# Reshaping a nanobody against a Chloroflexota glutamine amidotransferase-like protein

The target, a type 1 glutamine amidotransferase-like domain-containing protein from Chloroflexota: MTPTFNGTLALLGAGEYLPVVEAIDRFLLSRLPAPQRVVCLPTAAGAESEERLRYWADLGINHFTRLGAEVQSLPVFDRASAQDTRLADQVAEANFVYLSGGRATYLYDVLVGTPVFDAIMYVLDTGGVVAGCSAGAMIWGEHIPRFPPPPVCQPGLAYLPNAIILPHFDEISHLMTNILHFVLGNGHTLVGIDCNTALICMDSILTVAGSGGVTVWDASRKERYTAGETVSLPTS

The starting nanobody, numbered sequentially rather than by an antibody scheme: DVQLQESGGGLVQAGGSLRLSCAASGSIFSFYLMGWWRQAPGKEREFVARISSSGKIYLADSVKGRFTISIDSAENTLALQMNRLKPEDTAVYYCFALRGRYYWGQGTQVTVSS

Predicted structure:
């Protein structure tokens, strides 16, 4: 079931801040009136070194500045900063929130139940754009898979109920995807998102953008969708 | 579970003032964001004002300079002071609060006569 909200949720397999995904980001920005105010959250990488966090911040700022947006990167790195209501207010003032990659379970644990996440929800529910790439995409599913094998899942945000989001899908071996389907596919829908590809939810419709595909894989079917196509997820 | 209850609505002449209150079960400071939306007959809901737990305020352009949003900690209420009211302010006013999900009040009618 596709969740209802007034904004746009975009889930990218990989490629955040690269030229190859510029067309996706331009489309997302076109959903918004001027000025487009982008907030980049490197939260999924929040346990990494200060140098790596600065690298992610600079990439996001440079990318969206080149695309014509008013952009900032906010230092939401851990649970304490996610509780900071001044940072939450800066998120709520944006109309575009970008969650870059890193560790999906860390990202979820930092954000859940915090004012910063409430502010992200406010942006999404009031007509803004929320984009998540790699780990930033994974958290929106019903469960977040953990490795090593056998896969153990933890709860996700469940904005796409029954879905398990698998980023970098074109980089996962056929053997591993068969194992993931066998272990996780009964009762859930695997949603594989290739690198440089987005699954975009807007107006309760799921569409594909970018250079790769989105693969929907449940007990009854495995189906690949490419740019411009509408994705159908099983309903309960 | 959170309960929100609006009060203070009524009939007022154009140019007049009203003060709306929103009482919350539990501490009003437990919410990240609180505010007001309104709905006129036959129209979609329209944002009016919001205040965050840090005190950051945002008002819709249509009410800026005329409406003030505040939290009364002693009364554990959210308030909306509405001055220089116009007939186009006529609507049902809904209080909302955000903490993990949205909570809505039942609404209070404001009618501004010409």
């Amino acid at each position: 079931m596709t969740p209802t909200f007034n904004g746009t949720l975009a889930l990218l397999g990989a490629g955040e801040y690269l030229p190859v995904v510029e067309a996706i980001d331009r489309f997302l920005l076109s959903r918004l009136p001027a000025p487009q105010r982008v907030v980049c959250l490197p939260t999924a990488a929040g346990a990494e070194s200060e140098e790596r966090l600065r690298y992610w911040a600079d990439l996001g700022i440079n990318h969206f500045t080149r695309l014509g947006a008013e952009v900032q990167s906010l230092p939401v790195f851990d649970r304490a900063s996610a509780q900071d209501t001044r940072l939450a207010d800066q998120v709520a003032e944006a109309n575009f929130v970008y969650l870059s990659g890193g560790r999906a379970t860390y990202l979820y644990d930092v954000l859940v139940g915090t004012p910063v996440f409430d502010a992200i929800m406010y942006v999404l529910d009031t007509g803004g754009v929320v984009a998540g790439c790699s780990a930033g995409a994974m958290i929106w599913g019903e469960h977040i898979p953990r490795f090593p094998p056998p896969p153990v899942c933890q709860p996700g945000l469940a904005y796409l109920p029954n879905a398990i989001i698998l980023p970098h899908f074109d980089e996962i071996s056929h053997l591993m995807t068969n194992i993931l389907h066998f272990v996780l596919g009964n009762g859930h829908t695997l949603v594989g998102i290739d690198c440089n590809t987005a699954l975009i939810c807007m107006d309760s419709i799921l569409t594909v953008a970018g250079s790769g595909g989105v693969t929907v894989w449940d007990a009854s079917r495995k189906e690949r969708y490419t740019a411009g196509e509408t994705v159908s997820l099983p309903t309960s | 579970d959170v309960q929100l209850q609006e009060s203070g609505g009524g009939l007022v002449q154009a140019g007049g003032s009203l003060r709306l209150s929103c009482a919350a079960s539990g501490s009003i400071f437990s919410f990240y964001l609180m505010g007001w939306w309104r709905q006129a007959p036959g129209k979609e809901r329209e944002f009016v004002a919001r205040i965050s737990s840090s005190g950051k305020i945002y008002l819709a352009d249509s009410v800026k300079g005329r409406f003030t949003i505040s939290i009364d900690s002693a009364e554990n209420t959210l308030a909306l002071q509405m001055n220089r009211l116009k007939p186009e302010d006529t609507a049902v006013y809904y209080c909302f609060a955000l903490r993990g999900r949205y909570y809505w009040g039942q609404g209070t009618q404001v009618t501004v006569s010409s």

The site was a helical surface where the target's Asp89, Glu93, Asp118 and Asp125 lay alongside Ala88, Pro115, Ala119 and Tyr122. From CDR1, Tyr32 packed against the alanines and proline and hydrogen-bonded to Asp89. In CDR2, Ser52 and Ser54 also bonded to Asp89, while Lys56 paired with Glu93. The binder's Leu33, Arg50 and Leu98 gathered around Tyr122, and CDR3's Gly100 and Tyr102 reached Asp118 and Asp125, respectively.

All structures and binding changes here were computed, not measured. Each variant was built on the best design so far, its parent.

## F29S, Y58K and R99Q

This variant was predicted to bind more strongly than the starting design and became the parent. Binder positions 29 in CDR1 and 58 in CDR2 made no lasting contact before or after, and Gln99 in CDR3 only grazed the target's Asp118, as the arginine had. The contacts did not explain the gain.

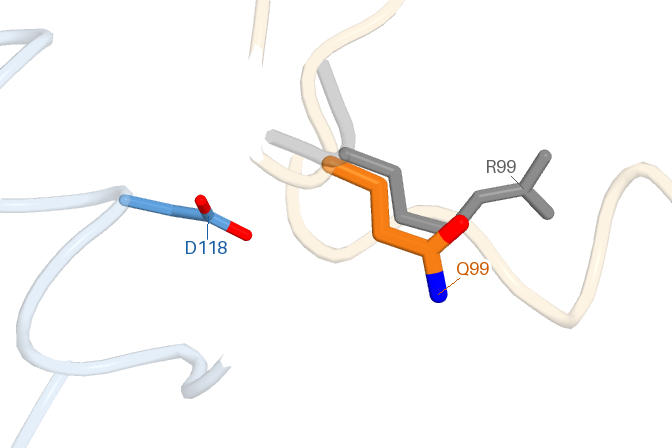
R99Q near target Asp118, with the old side chain gray, the new one orange and the target blue. In every panel, a dashed line is a polar contact in that particular model; the discussion ignores those that don't recur across predictions.

## R50N, K56L and Y102K

With these replacements, computed affinity fell sharply. The variant could not be placed reliably, so only the old contacts offered clues. Arg50 had bonded to and packed against the target's Tyr122, Lys56 had formed a salt bridge with Glu93, and Tyr102 had rested on Asp125. Asparagine may have been too short to stand in for arginine, and leucine cannot form an ion pair.

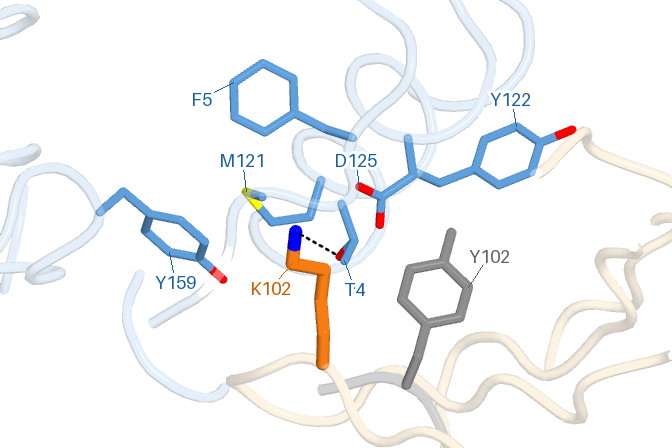
Y102K with target Met121, Tyr122 and Asp125.

## Y32W, R50Y and L98W

Set against the parent, this variant was far inferior in modelled binding. No trustworthy complex emerged. Tyr32 had fitted between the target's Ala88 and Pro115, while Arg50 and Leu98 had both met its Tyr122. Bulkier rings might have crowded these positions, though no single replacement could be blamed.

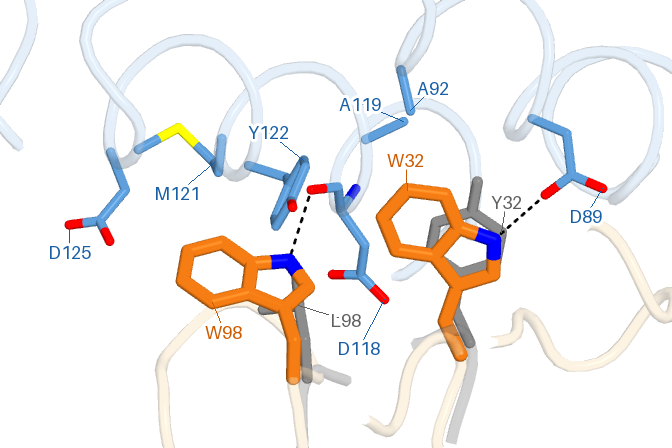
Y32W and L98W with target Asp89, Asp118 and Tyr122.

## Y32D, R50Y and F96L

In the predictions, this combination appeared to compromise binding severely, and its orientation was uncertain. Asp32 exchanged a well-packed ring for a negative charge, presumably unwelcome near the target's Asp89 and Asp118. The binder also gave up Arg50, whereas its Phe96 had no stable contact to lose.

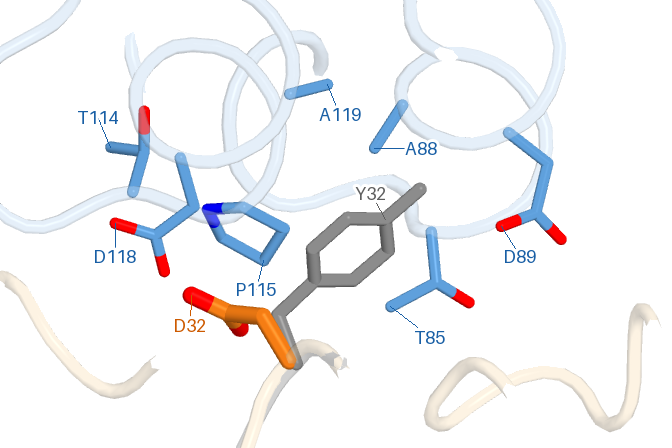
Y32D overlaid on the parent's pose, with target Asp89, Pro115 and Asp118.

## Y32F, L98F and Y102D

This variant was expected to bind far more weakly than the parent. Its geometry was unresolved, but Phe32 lacked the hydroxyl that lets a tyrosine side chain hydrogen-bond. Asp102 also put a carboxylate at a position that had faced the target's Asp125, and Phe98 added bulk where leucine had met the target's Tyr122. Any of these could have hurt.

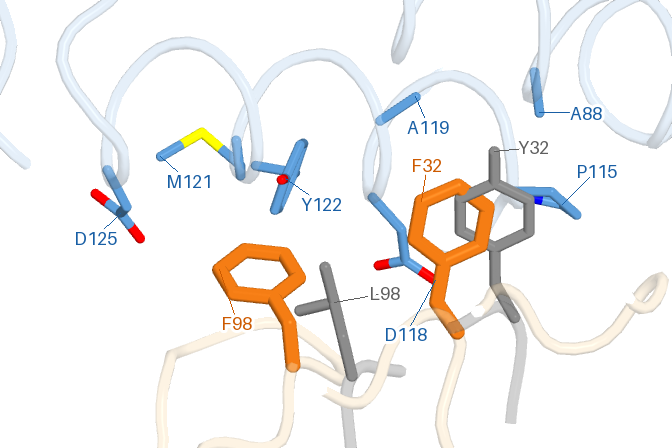
Y32F and L98F with target Ala88, Asp118 and Tyr122.

## K56S, L98I and Y102H

These replacements raised predicted affinity, and all three were carried into the new parent. In CDR3, Tyr102 had simply leaned on the target's Asp125; His102 also hydrogen-bonded to it and packed against Tyr122. The compact imidazole may have positioned a donor better for that carboxylate. Ile98 kept leucine's contacts with the target's Asp118 and Tyr122, while Ser56 gave up lysine's salt bridge to Glu93 and only brushed Asp89.

Elsewhere, the binder's Tyr32 gained packing against Thr85 and Asp89, and its Phe96 against Tyr122. This suggested a closer overall fit, without revealing which replacement produced it.

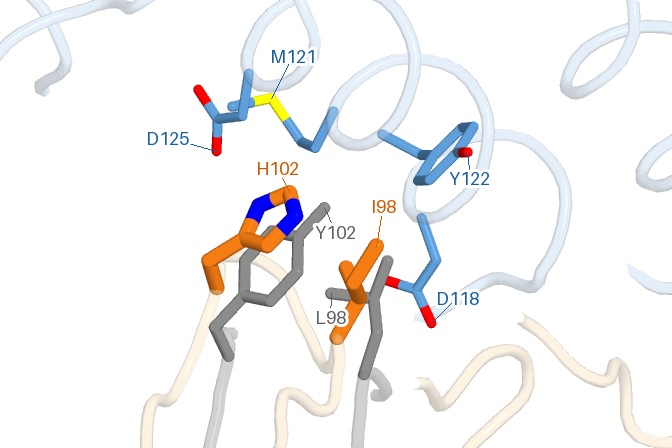
Y102H and L98I with target Asp118, Tyr122 and Asp125.

## Y32F, R50E and R101Q

Compared with the new parent, modelled binding was far poorer, with no dependable placement. The parent's Arg50 formed a salt bridge with the target's Glu93 as well as engaging Tyr122, so glutamate plausibly turned attraction into repulsion. The binder's Tyr32 hydroxyl was again removed, while Arg101 had made no persistent contact.

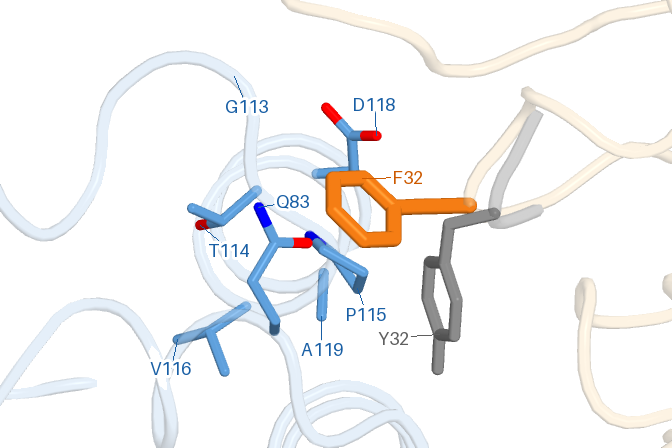
Y32F overlaid on the parent's pose, with target Pro115, Asp118 and Ala119.

## S52A, S53N and I98V

By computation, these modest replacements appeared to weaken binding greatly. Ala52 lost serine's hydrogen bond to the target's Asp89. Like their predecessors, Asn53 skimmed the target's Thr85 and Val98 packed against Asp118 and Tyr122. However, the binder's Tyr32 lost its packing against Thr85 and Asp89, and His102 its bond to Asp125, suggesting that small local changes had loosened both ends of the interface.

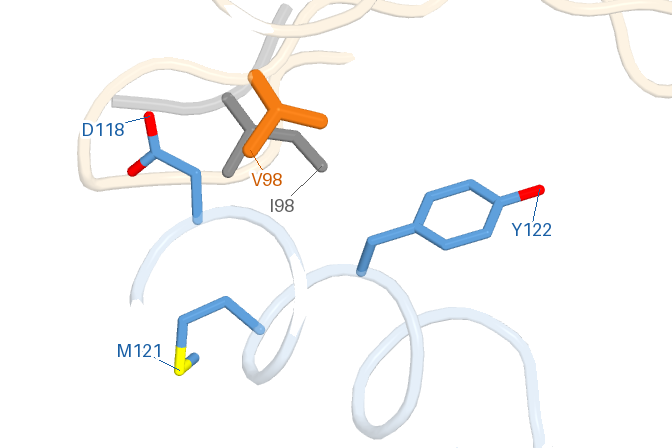
I98V with target Asp118, Met121 and Tyr122.

## S52A, S54W and Q99L

Much weaker binding than the parent's was predicted here, and no clear binding mode was found. Both CDR2 serines had hydrogen-bonded to the target's Asp89, an arrangement that alanine and bulky tryptophan were unlikely to reproduce. The binder's Gln99 had been only marginally in contact with Asp118.

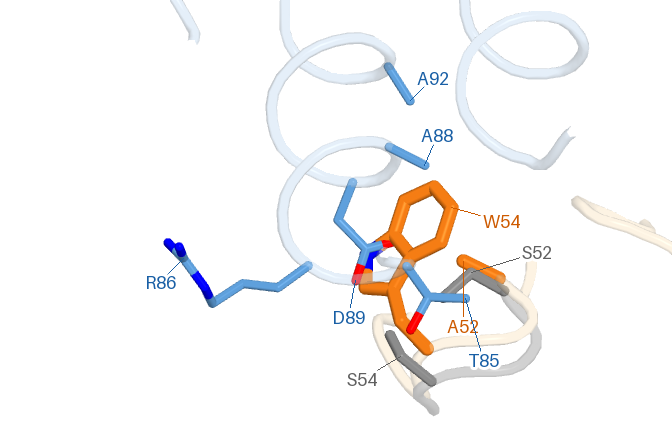
S54W and S52A overlaid on the parent's pose, with target Thr85 and Asp89.

## Y32I, S56N and R101H

Modified this way, the binder dropped steeply in computed affinity. Its new contacts could not be established. Binder positions 56 and 101 had made little or no contact, so suspicion fell on Ile32, which had neither tyrosine's broad ring nor a hydroxyl for the target's Asp89.

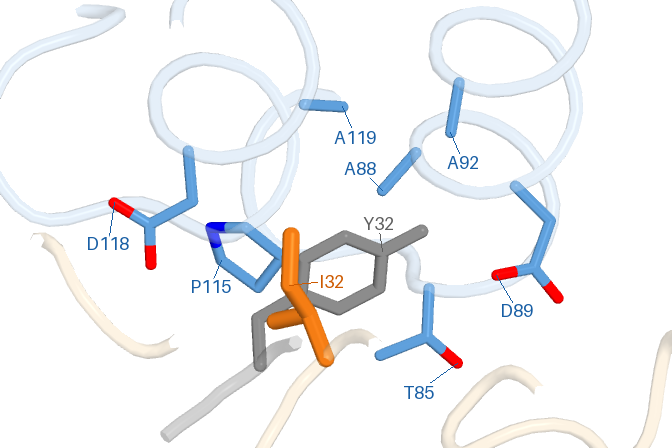
Y32I with target Ala88, Asp89 and Pro115.

## Y32H, S53K and S54V

Against the parent, this variant's predicted binding was greatly inferior. His32 packed against the target's Thr114, Pro115 and Asp118 and bonded to Asp118, abandoning tyrosine's bonds to Ala88 and Asp89. Val54 traded serine's bond to Asp89 for packing against Thr85, and Lys53 found no steady partner.

The binder's Ser52 and His102 also lost their hydrogen bonds. New bonds from its Trp37 to Tyr122 and Ser56 to Asp89, and packing of Arg50 against Ala92, apparently did not compensate.

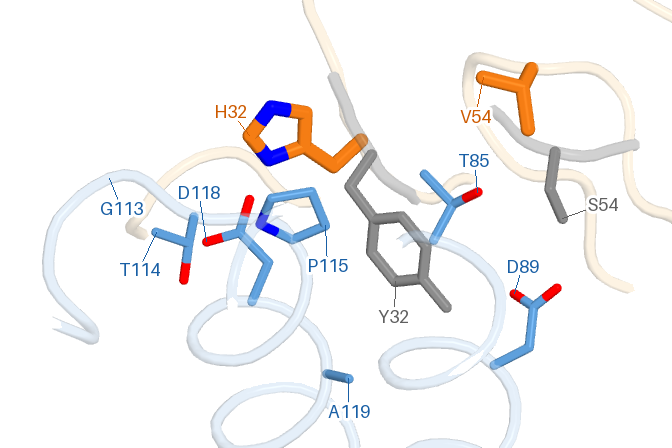
Y32H and S54V with target Thr85, Asp89, Pro115 and Asp118.

## S56R, I98S and H102Y

According to the modelling, this set badly impaired binding and left the complex ill-defined. Ser98 removed much of the nonpolar surface that had met the target's Asp118 and Tyr122. Tyrosine at binder position 102 had been tolerated earlier, although without histidine's bond to Asp125.

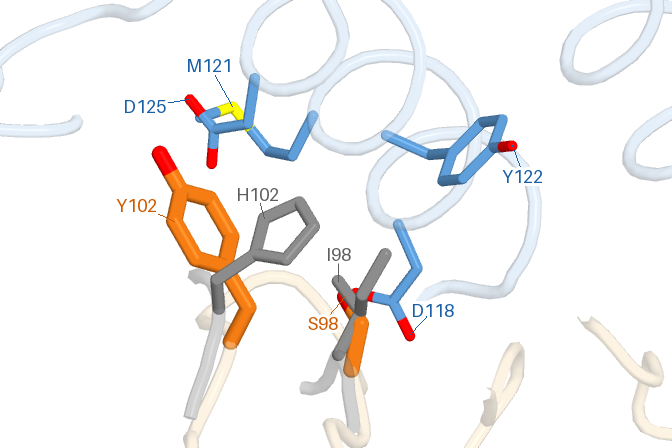
H102Y and I98S overlaid on the parent's pose, with target Asp118, Tyr122 and Asp125.

## L33Y, S54M and F96V

This variant was expected to bind much less tightly than the parent, and it did not dock convincingly. Leu33 and Phe96 had both packed against the target's Tyr122, so enlarging one and shrinking the other may have spoiled that fit. Met54 also lacked serine's hydroxyl for the target's Asp89.

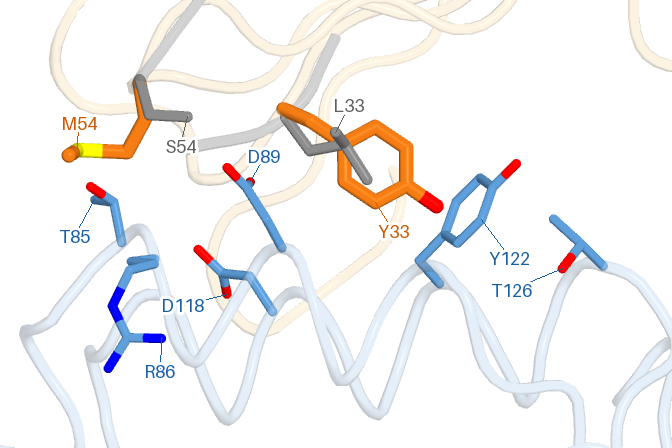
L33Y and S54M overlaid on the parent's pose, with target Asp89 and Tyr122.

## Y32W, S54D and F96R

These replacements lowered predicted affinity drastically, leaving no reliable structure to inspect. Asp54 probably repelled the target's Asp89, to which serine had bonded. The binder also exchanged its closely fitted Tyr32 for a larger ring, and the Phe96 packing against Tyr122 for a flexible, charged chain.

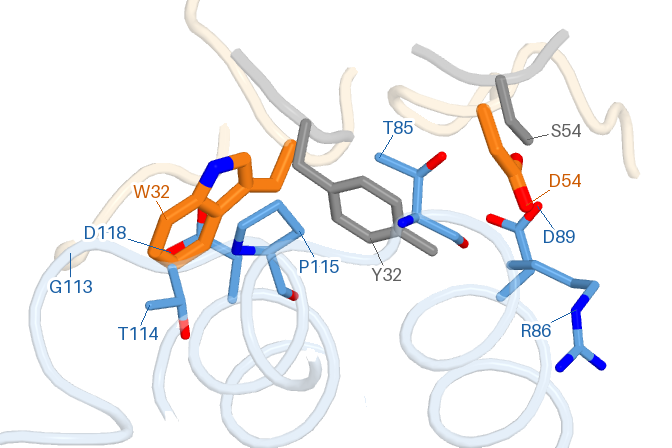
Y32W and S54D overlaid on the parent's pose, with target Asp89, Pro115 and Asp118.

## Y32L, I98S and Q99K

Beside the parent, this variant came out far worse in computed binding, and its position remained unsettled. Leu32 could not supply tyrosine's side-chain hydrogen bonds, and Ser98 offered little packing for the target's Tyr122. Any attraction between Lys99 and the target's Asp118 was evidently insufficient.

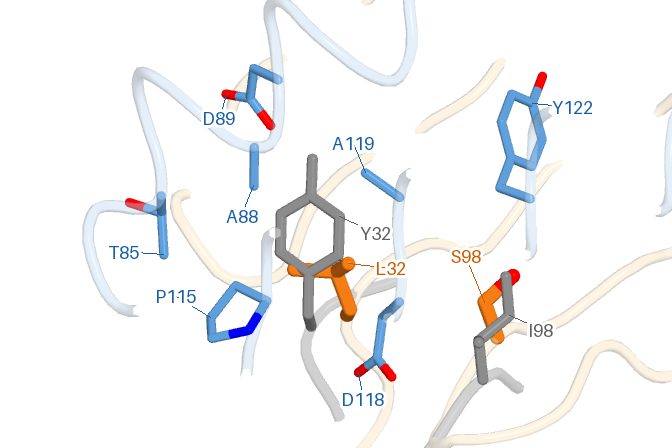
Y32L and I98S with target Asp89, Asp118 and Tyr122.

## L33V, S56R and K58R

The calculations suggested a large loss of binding, with no credible arrangement of the partners. Valine may have fallen short of the target's Tyr122, which Leu33 had reached. The binder's Ser56 and Lys58 had only lightly touched Asp89 and Glu93, and offering arginines to those acids did not rescue the combination.

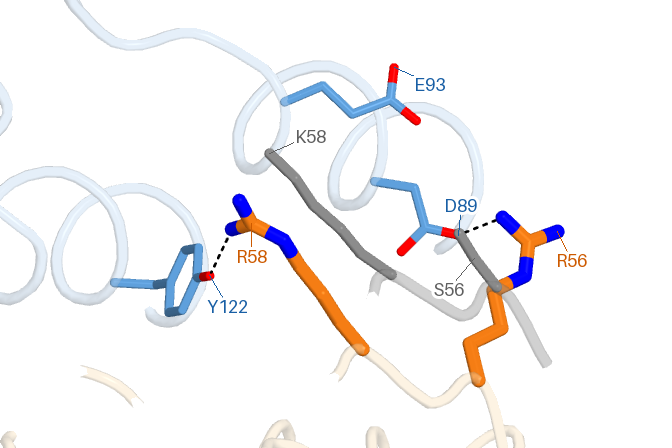
K58R and S56R with target Asp89, Glu93 and Tyr122.

## R50T, G100A and R101N

With these changes, modelled affinity fell far below the parent's, and the new interface was indeterminate. Threonine lacked the reach and charge that Arg50 had brought to the target's Glu93 and Tyr122. Gly100 had bonded to the target's Asp118 through its backbone, whose conformation alanine might have disturbed. The binder's Arg101 had lacked a regular partner.

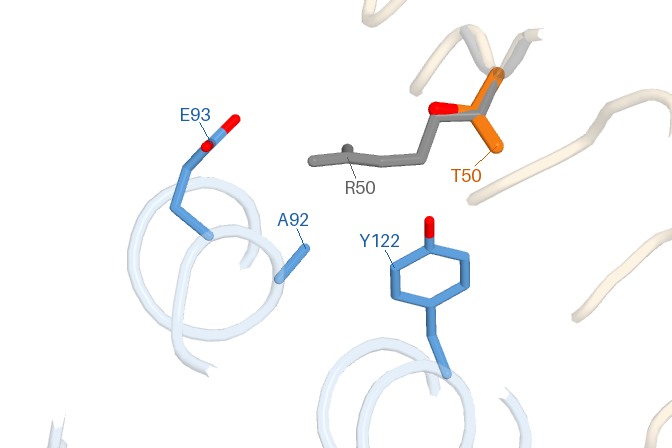
R50T overlaid on the parent's pose, with target Ala92, Glu93 and Tyr122.

## The resulting design and what the target wants

The best design carried F29S, K56S, Y58K, L98I, R99Q and Y102H, and was predicted to bind far better than the start, through a confidently modelled interface.

Its sequence: DVQLQESGGGLVQAGGSLRLSCAASGSISSFYLMGWWRQAPGKEREFVARISSSGSIKLADSVKGRFTISIDSAENTLALQMNRLKPEDTAVYYCFAIQGRHYWGQGTQVTVSS

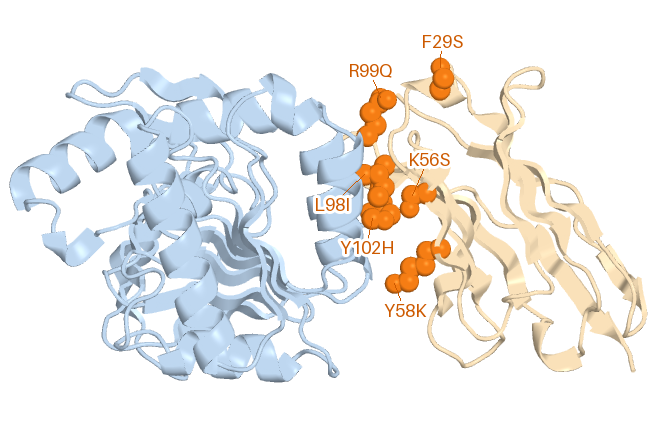
The whole final complex, with the target pale blue, the binder pale orange and side chains that differ from the start as orange spheres.

Because replacements always came in threes, preferences at single positions remained inferences. Around the target's Asp89, the predictions favored hydroxyls: the binder's Ser52 and Ser54, and Tyr32, whose ring also covered Ala88, Pro115 and Ala119. Around the target's Tyr122, they favored nonpolar packing from Leu33, Phe96 and Ile98, with a long, cationic Arg50 that also reached Glu93. In CDR3, they favored Gly100 for its backbone bond to Asp118 and His102 as a compact partner for Asp125.

The predictions disfavored combinations that replaced Tyr32 or Arg50, removed the hydroxyls at binder positions 52 or 54, set acids against the target's carboxylates, or resized the nonpolar side chains around its Tyr122. Although the site was acidic, they appeared to reward well-placed hydrogen bonds and close packing more than added positive charge.